# Mutations in a nanobody designed against an ArsR-family regulator

The target was a bacterial regulatory protein of the ArsR family, from Pseudomonadota.

Target sequence: MSEKTTHPSVEEIELSAVLAALVDAKRRYIVQEFLKLEKGTERHCSAFNLNLSKATTSHHFRKLREAGLISQTDLGNRSVATLRYDDIEQRFPGLLALIANEDNDGVTS

Starting nanobody (numbered sequentially along the chain): EVQLVESGGGLVQTGDSLRLSCAASGSIFSLSNVAWFRQAPGKQRELVARVFSQGGTLYADFAKVRFTISRDTAKQTVYLQMSSLRPEDTAVYYCAVESSNYYYWGQGTQVTVSS

Here is the predicted structure of the unmutated complex.
């Protein structure tokens, strides 16, 4: 019963928070990579090859989680994330499509 | 209760084109994101393309230039136009409707590209 990682409910997801999280190109890249997977697929943050420190990567995932773009599940000594696809589609129809169509060449540097 | 039927697969030669079709019962396609996936033997299923209910498309990197996904809501059909086919495109191709918390999958259609 240790659910310390909090997420906004669908109704608590605010446009301003989502937009603030998506200002950073690396966070948009993370969302794009999730969109290339089957809906609901879980990934550890290291799977994204961001070439960033562990602390910086965790910061990005935390910003996405706090905005309601991803859900993180604690599995003990590691955590996995998934895109909150249905929730974002419900709250902001068309947003994921915009992110998906963005050209993000070179972001991983 | 959603039934998806893929068609249009077959044996073709390198460089050929194919158009895959995915037909659904009811009007589910007009309100849903729809995706094509493919799976080669012994490999994980991978996204080929997605069309969003609000418009817009997403392609896997290997598909961006050679494949086009489109939707005909009047016919409740989603298409995958494949051109410049290569042997590495050989796989079973699946249509999926991405409804809330569920996927509805077809049985798949085989595409085999000979050299």
């Amino acid at each position: 019963m240790s659910e310390k990682t909090t997420h906004p409910s669908v109704e608590e997801i605010e446009l301003s928070a989502v937009l603030a999280a998506l200002v950073d190109a690396k966070r948009r890249y993370i969302v794009q990579e999730f969109l290339k997977l089957e809906k609901g697929t879980e990934r550890h943050c290291s799977a994204f090859n961001l070439n960033l420190s562990k602390a910086t990567t965790s910061h990005h995932f935390r910003k996405l989680r706090e905005a309601g773009l991803i859900s993180q599940t604690d599995l003990g000594n590691r955590s996995v994330a998934t895109l909150r696809y249905d929730d974002i589609e419900q709250r902001f129809p068309g947003l994921l499509a915009l992110i998906a169509n963005e050209d993000n060449d070179g972001v991983t540097s | 209760e959603v039934q998806l039927v893929e068609s249009g697969g077959g044996l073709v030669q390198t460089g050929d084109s194919l158009r895959l079709s995915c037909a659904a019962s009811g009007s589910i396609f007009s309100l849903s994101n729809v995706a094509w996936f493919r799976q080669a033997p012994g490999k994980q299923r991978e996204l080929v393309a997605r069309v969003f209910s609000q418009g817009g498309t997403l392609y896997a990197d290997f598909a961006k230039v050679r494949f086009t996904i489109s939707r005909d809501t009047a016919k409740q059909t989603v298409y995958l136009q494949m051109s410049s086919l290569r042997p590495e495109d050989t796989a079973v191709y699946y249509c999926a409707v991405e409804s809330s918390n569920y996927y509805y999958w077809g049985q798949g259609t085989q595409v085999t590209v000979s050299s």

All structures and binding outcomes here were computed predictions, not measurements.

1. With F52Y+S53N, the binder was predicted to hold the target far more loosely than its parent, the starting design. In CDR2, Phe52 had rested against target Ala97 and Ala100, while Ser53 made no lasting contact. The variant could not be placed reliably. A hydroxyl may suit that nonpolar patch poorly, but the two mutations were not separated.

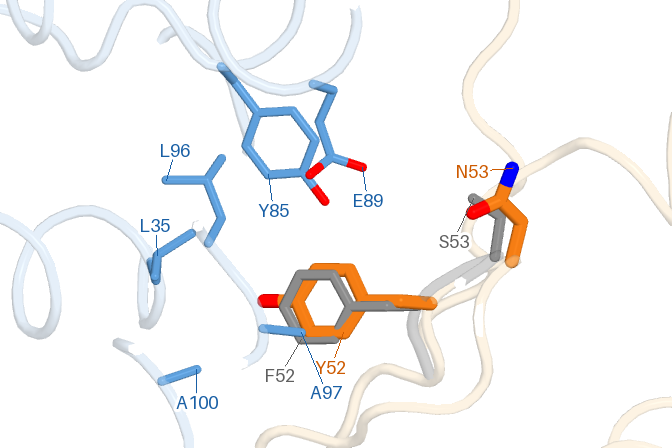
F52Y+S53N laid onto the parent's pose near target Tyr85, Ala97 and Ala100, with old side chains gray, new ones orange and target residues blue. Throughout, dashed lines are the polar contacts of just the one model drawn; some don't hold up in repeat predictions, and the text doesn't count them.

2. After Y103D, the modelled complex formed more readily. Tyr103 in CDR3 had lain against target Glu38 and Lys39 and hydrogen-bonded to the Lys39 backbone. Asp103 instead made a salt bridge with Lys39, suggesting that this charged loop rewarded a complementary charge more than an aromatic surface. This variant became the parent.

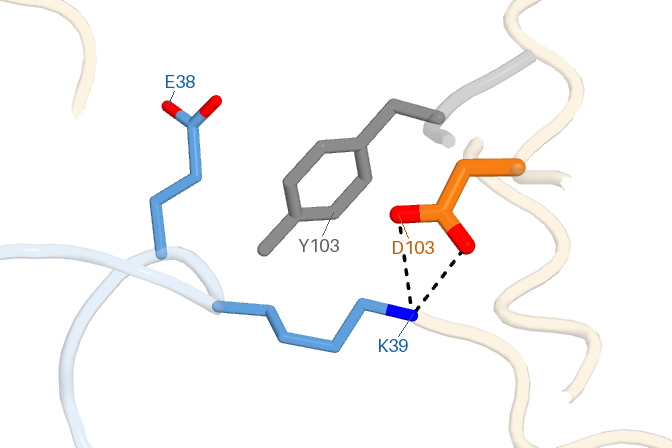
Y103D beside target Glu38 and Lys39.

3. The model indicated that E98P+S99E greatly weakened the interface. In CDR3, Pro98 touched target Tyr85 but could not make Glu98's hydrogen bond to it, while Glu99 kept Ser99's backbone bond to target Lys39. Binder Asp103 traded its salt bridge for a bond to the Lys39 backbone. The polar losses probably outweighed new packing of binder Phe37 and Phe52 against target Leu37 and Leu35, respectively.

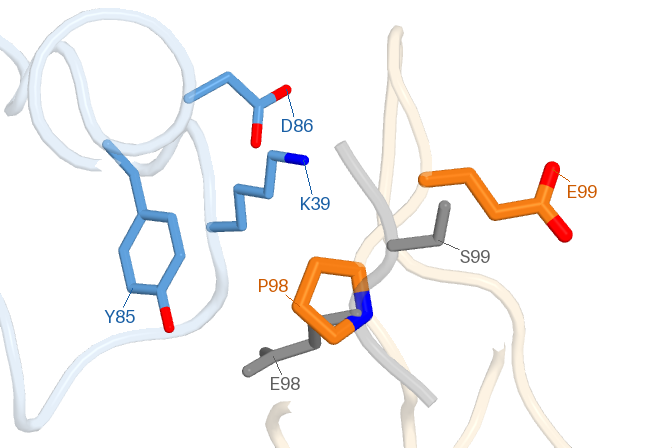
E98P+S99E with target Lys39, Tyr85 and Asp86.

4. Following E98Y+S100Y, predicted binding was much weaker. The parent's Glu98 had hydrogen-bonded to target Tyr85, and its Ser100 had only grazed target Asp86. No dependable binding mode emerged with the tyrosines, so loss of the carboxylate could not be distinguished from crowding by two rings.

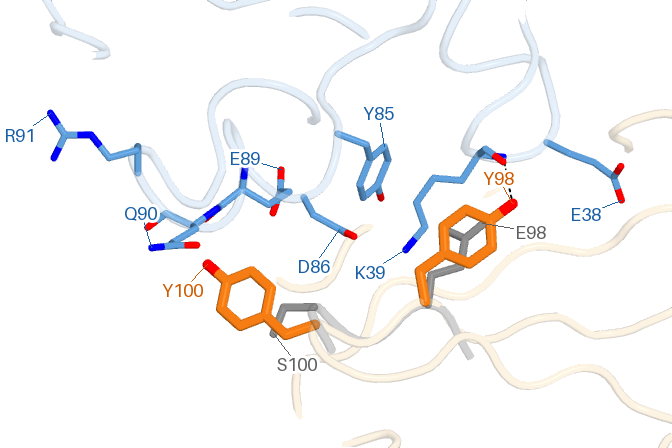
E98Y+S100Y among target Lys39, Tyr85, Asp86, Glu89 and Gln90.

5. F52V+S100R likely made a far looser binder, and the model found no convincing placement for it. In the parent, Phe52 covered target Leu96, Ala97 and Ala100, whereas Ser100 hardly reached the target. Valine may have been too small for that helical patch, although the arginine's share was unresolved.

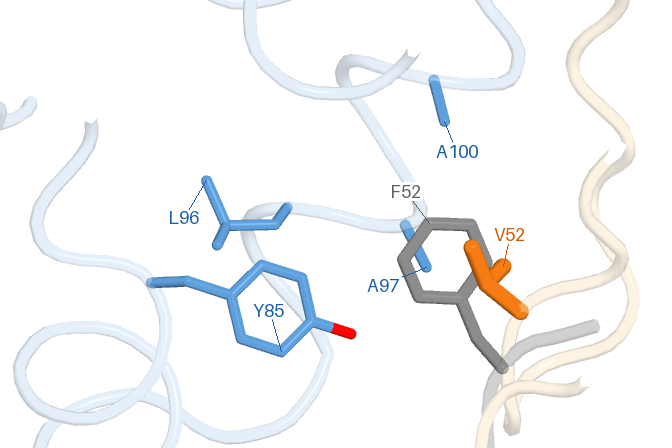
F52V facing target Tyr85, Leu96, Ala97 and Ala100.

6. By the model's reckoning, S100G bound about as well as the parent. Ser100 had brushed target Asp86, and Gly100 made similarly marginal contact with Asp86 and Lys39. The serine side chain apparently contributed little, and the parent was retained.

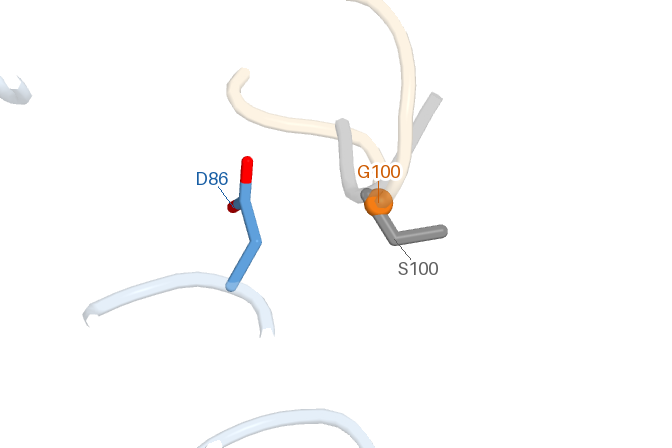
S100G near target Asp86.

7. With F52I, the binder was expected to grip the target far more loosely, and its position became uncertain. This single mutation showed that hydrophobicity alone was insufficient at position 52. The flat phenyl ring probably fitted target Leu96, Ala97 and Ala100 in a way that a branched aliphatic chain could not.

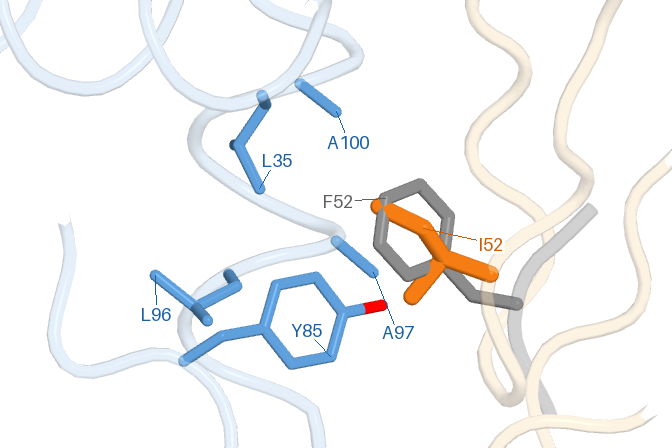
F52I with target Leu35, Leu96, Ala97 and Ala100.

8. After L58F+S100K, the complex was computed to form less readily. Phe58 in CDR2 met the same target residues as Leu58, namely Leu35, Lys36 and Ala100. Lys100 gained a hydrogen bond to target Gln90 that serine had lacked. These contacts did not explain the decline, though the ring may have fitted less comfortably than leucine.

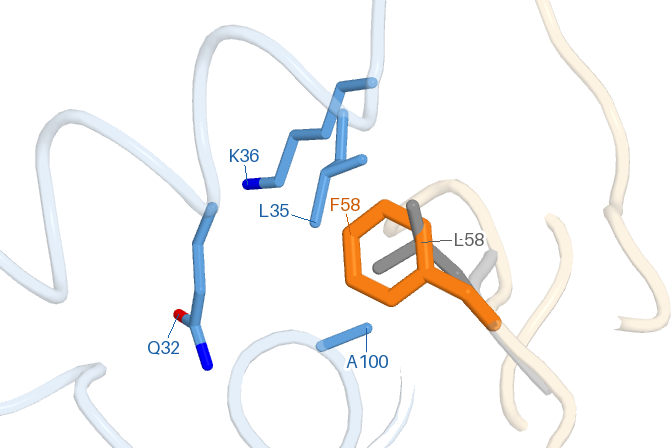
L58F against target Gln32, Leu35, Lys36 and Ala100.

9. According to the model, G55K+S100R left the interface about as strong as before. Gly55 in CDR2 had skimmed target Ala97, and Lys55 found no stable partner. Arg100 reached further than serine, bonding to the backbone of target Glu89 and lying along Gln90. The parent was retained, but the tolerance of arginine here pointed to F52V as the likelier problem in variant 5.

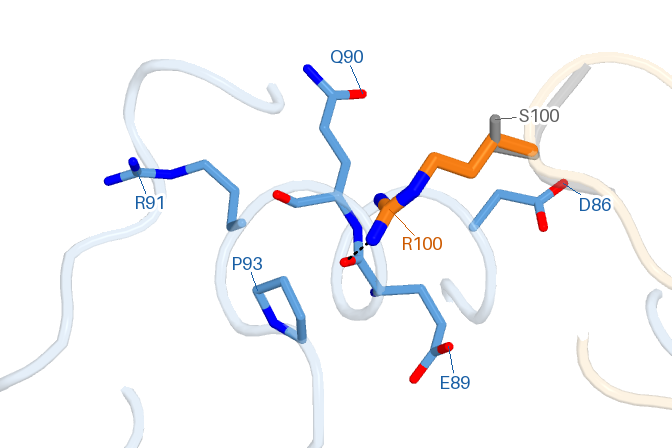
S100R near target Asp86, Glu89, Gln90 and Arg91.

10. Following F52Y+E98W, the binder was predicted to bind much more weakly. The mutations replaced both the ring covering target Leu96, Ala97 and Ala100 and the carboxylate bonded to target Tyr85. The variant had no trustworthy docked position, and either change could have been responsible.

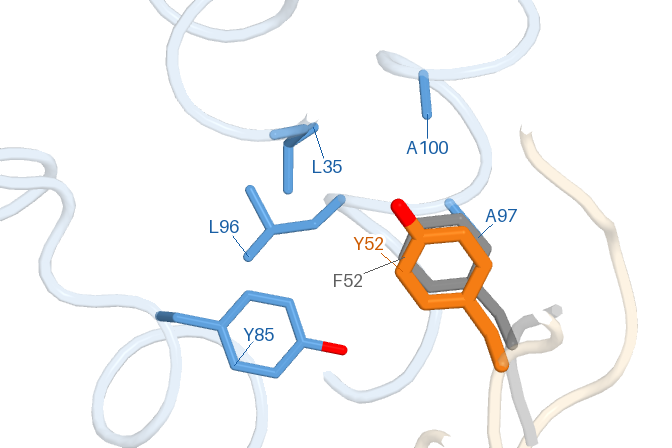
F52Y with target Leu35, Tyr85, Leu96, Ala97 and Ala100.

11. R50L+S100K likely produced a looser binder than the parent. Arg50 in CDR2 had hydrogen-bonded to the backbone of target Leu35 and Leu37 and leaned against Tyr85. The variant docked differently, with Leu50 against target Leu19 and Lys100 lacking any persistent contact. A leucine side chain cannot donate hydrogen bonds, so the original orientation may have lost an anchor.

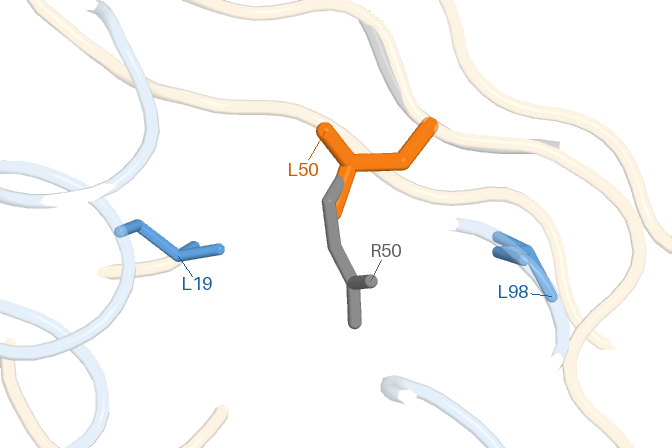
R50L near target Leu19 and Leu98, with the old binder laid onto the new pose.

12. The model rated S100I+N101G a stronger binder than the parent. Where Ser100 had scarcely met target Asp86, Ile100 nestled against target Glu89 and Gln90, presumably along their methylene groups. Binder Asn101 had no consistent contact in this parent, whereas Gly101 made a backbone hydrogen bond to Asp86, perhaps helped by glycine's flexibility. Both mutations were carried forward, their contributions unseparated.

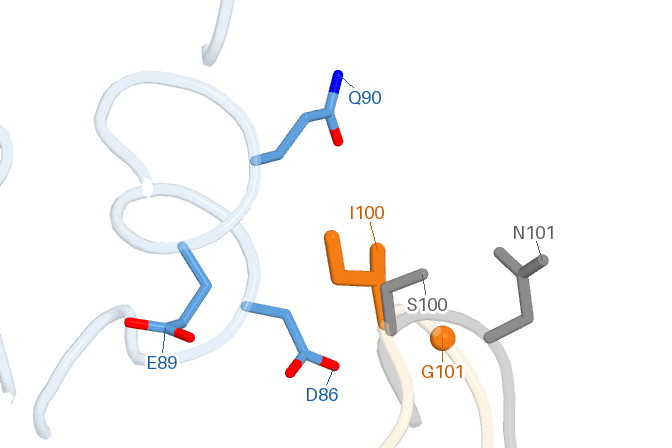
S100I+N101G beside target Asp86, Glu89 and Gln90.

13. With L58V, modelled binding was far looser. The shorter side chain still met target Leu35 and Lys36 but no longer reached Ala100. Binder Phe52 also lost that alanine, and the hydrogen bonds from binder Asn33 to target Glu89 and from binder Arg50 to target Tyr85 disappeared. Removing one carbon thus seemed to unsettle much of the interface.

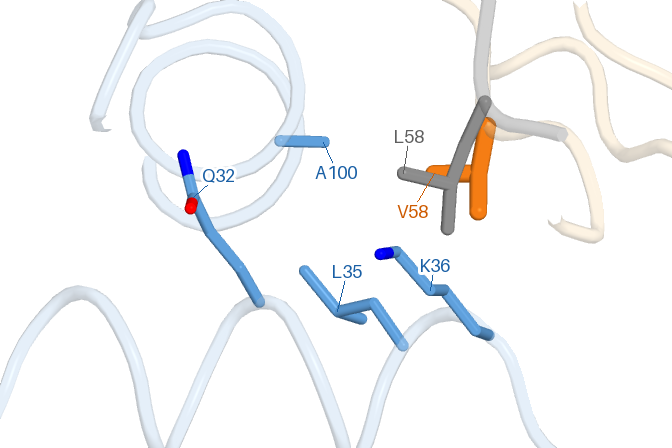
L58V with target Gln32, Leu35, Lys36 and Ala100.

14. After G55P+L58I, the complex was predicted to form more readily. Ile58 kept leucine's contacts with target Leu35, Lys36 and Ala100 and added Gln32. Pro55 made a backbone hydrogen bond to target Asn101, which glycine had only brushed, and may have stiffened CDR2. Binder Phe52 gained target Leu35 and framework Lys64 formed a salt bridge with target Asp105, while binder Asp103 lost its packing against target Lys39 but stayed ion-paired to it. The double mutant became the parent.

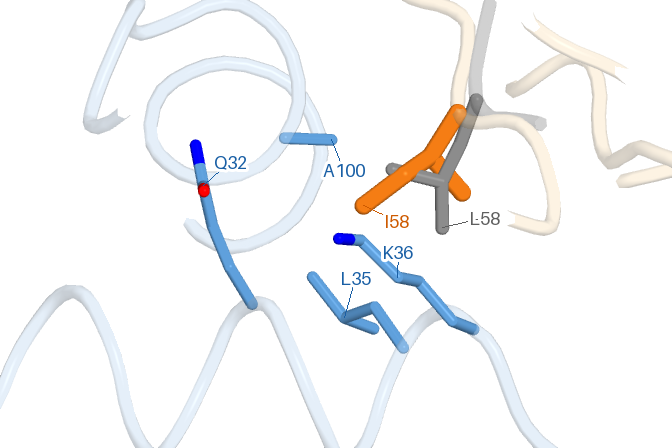
L58I against target Gln32, Leu35, Lys36 and Ala100.

15. The model indicated that R50P+D103Y severely weakened the interface. The mutations removed Arg50's hydrogen bonds to target Leu35, Leu37 and Tyr85, along with Asp103's salt bridge to target Lys39. The binder shifted, placing Pro50 against target Leu19 and Tyr103 at the fringe of target Ala20 and Val23. Both variants lacking Arg50 had moved in this way, consistent with its orienting the binder.

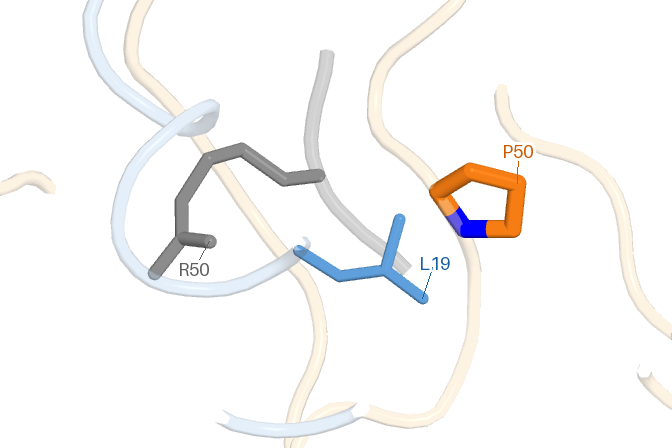
R50P near target Leu19, with the old binder laid onto the new pose.

16. Following S99Q, predicted binding was about as strong as before. Gln99, like Ser99, hydrogen-bonded to target Lys39 through its own backbone, which probably made the side chain unimportant. The parent was kept.

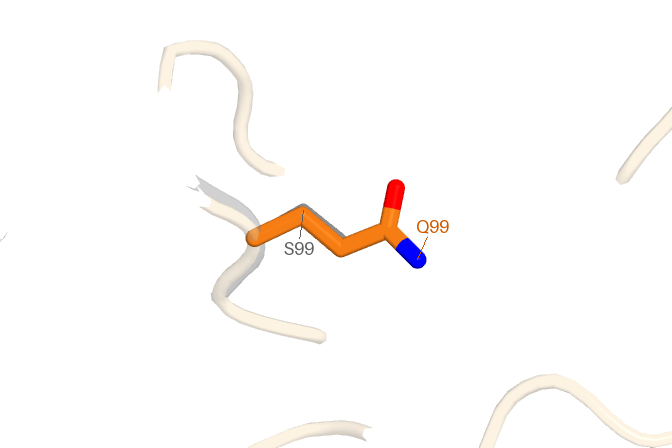
S99Q, with no target residue close enough to be drawn.

17. I58L+G101S likely gave a looser binder. Leu58 kept target Leu35, Lys36 and Ala100 but gave up Gln32, and Ser101 only grazed target Asp86, losing glycine's backbone bond. Either loss could have accounted for the decline.

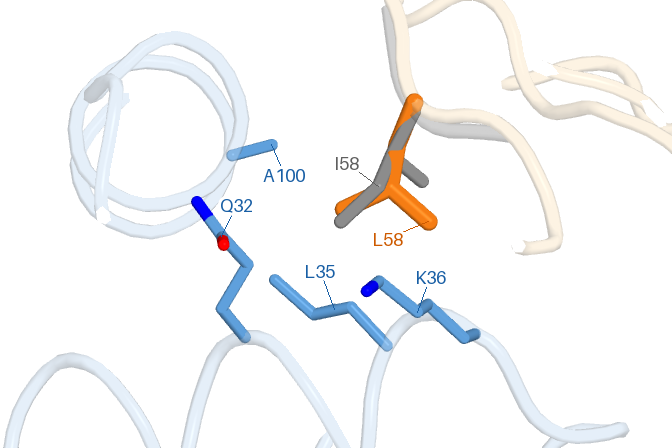
I58L with target Gln32, Leu35, Lys36 and Ala100.

18. By the model's reckoning, S99G+I100V was about as good a binder as the parent. Gly99 preserved the backbone bond to target Lys39, and Val100 retained isoleucine's packing against target Glu89 and Gln90. The smaller residues apparently sufficed, but the parent was not replaced.

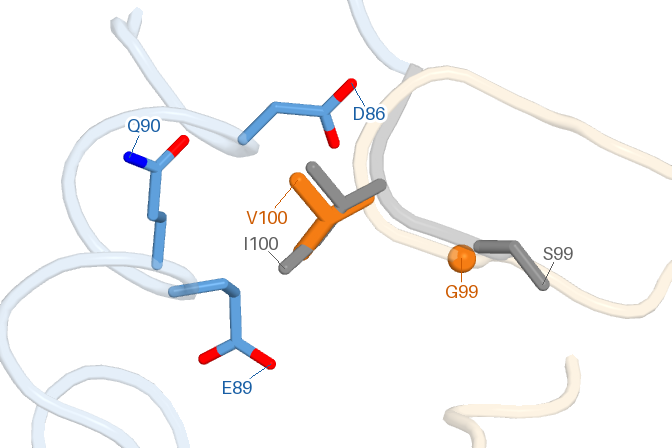
S99G+I100V near target Asp86, Glu89 and Gln90.

The best design was variant 14, which carried G55P+L58I+S100I+N101G+Y103D. It was predicted to bind far better than the starting nanobody, with a confidently modelled interface.

Final sequence: EVQLVESGGGLVQTGDSLRLSCAASGSIFSLSNVAWFRQAPGKQRELVARVFSQPGTIYADFAKVRFTISRDTAKQTVYLQMSSLRPEDTAVYYCAVESIGYDYWGQGTQVTVSS

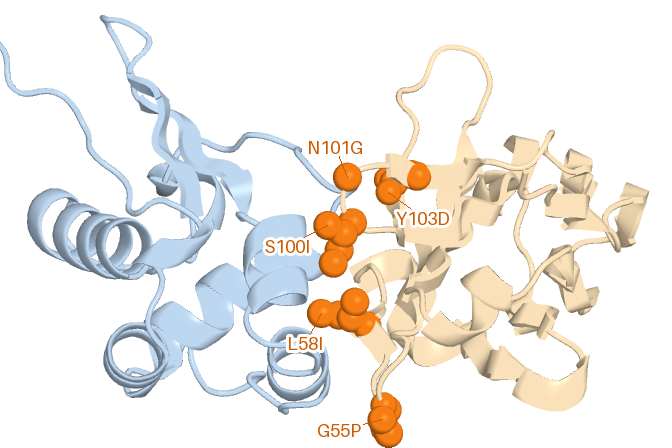
The final complex, with the target pale blue, the binder pale orange and side chains that differ from the start as orange spheres.

Against this target, the predictions favored a closely fitted nonpolar CDR2 over the helical surface around target Leu35, Leu96, Ala97 and Ala100. This meant phenylalanine at binder position 52 and isoleucine or leucine at 58, with the best result coming from Ile58 together with Pro55. Around that core they favored binder Arg50 bonded to the backbone of target Leu35 and Leu37, and binder Asn33, Arg50 and Glu98 bonded to target Tyr85. They also favored complementary charges: CDR3 Asp103 faced target Lys39, while framework Arg45, Asp61 and Lys64, which were never varied, paired with target Glu38, Lys36 and Asp105, respectively.

In CDR3, the predictions favored isoleucine or valine at 100 against target Glu89 and Gln90, accompanied by Gly101 bonding to target Asp86. Position 99 worked through its backbone and accepted serine, glutamine or glycine. The clearest changes to avoid were isoleucine at 52 and valine at 58, each of which sharply lowered predicted binding on its own. Every other replacement of Phe52, and every replacement of Arg50 or Glu98, also fared worse in the model, although these were tested only alongside a second mutation.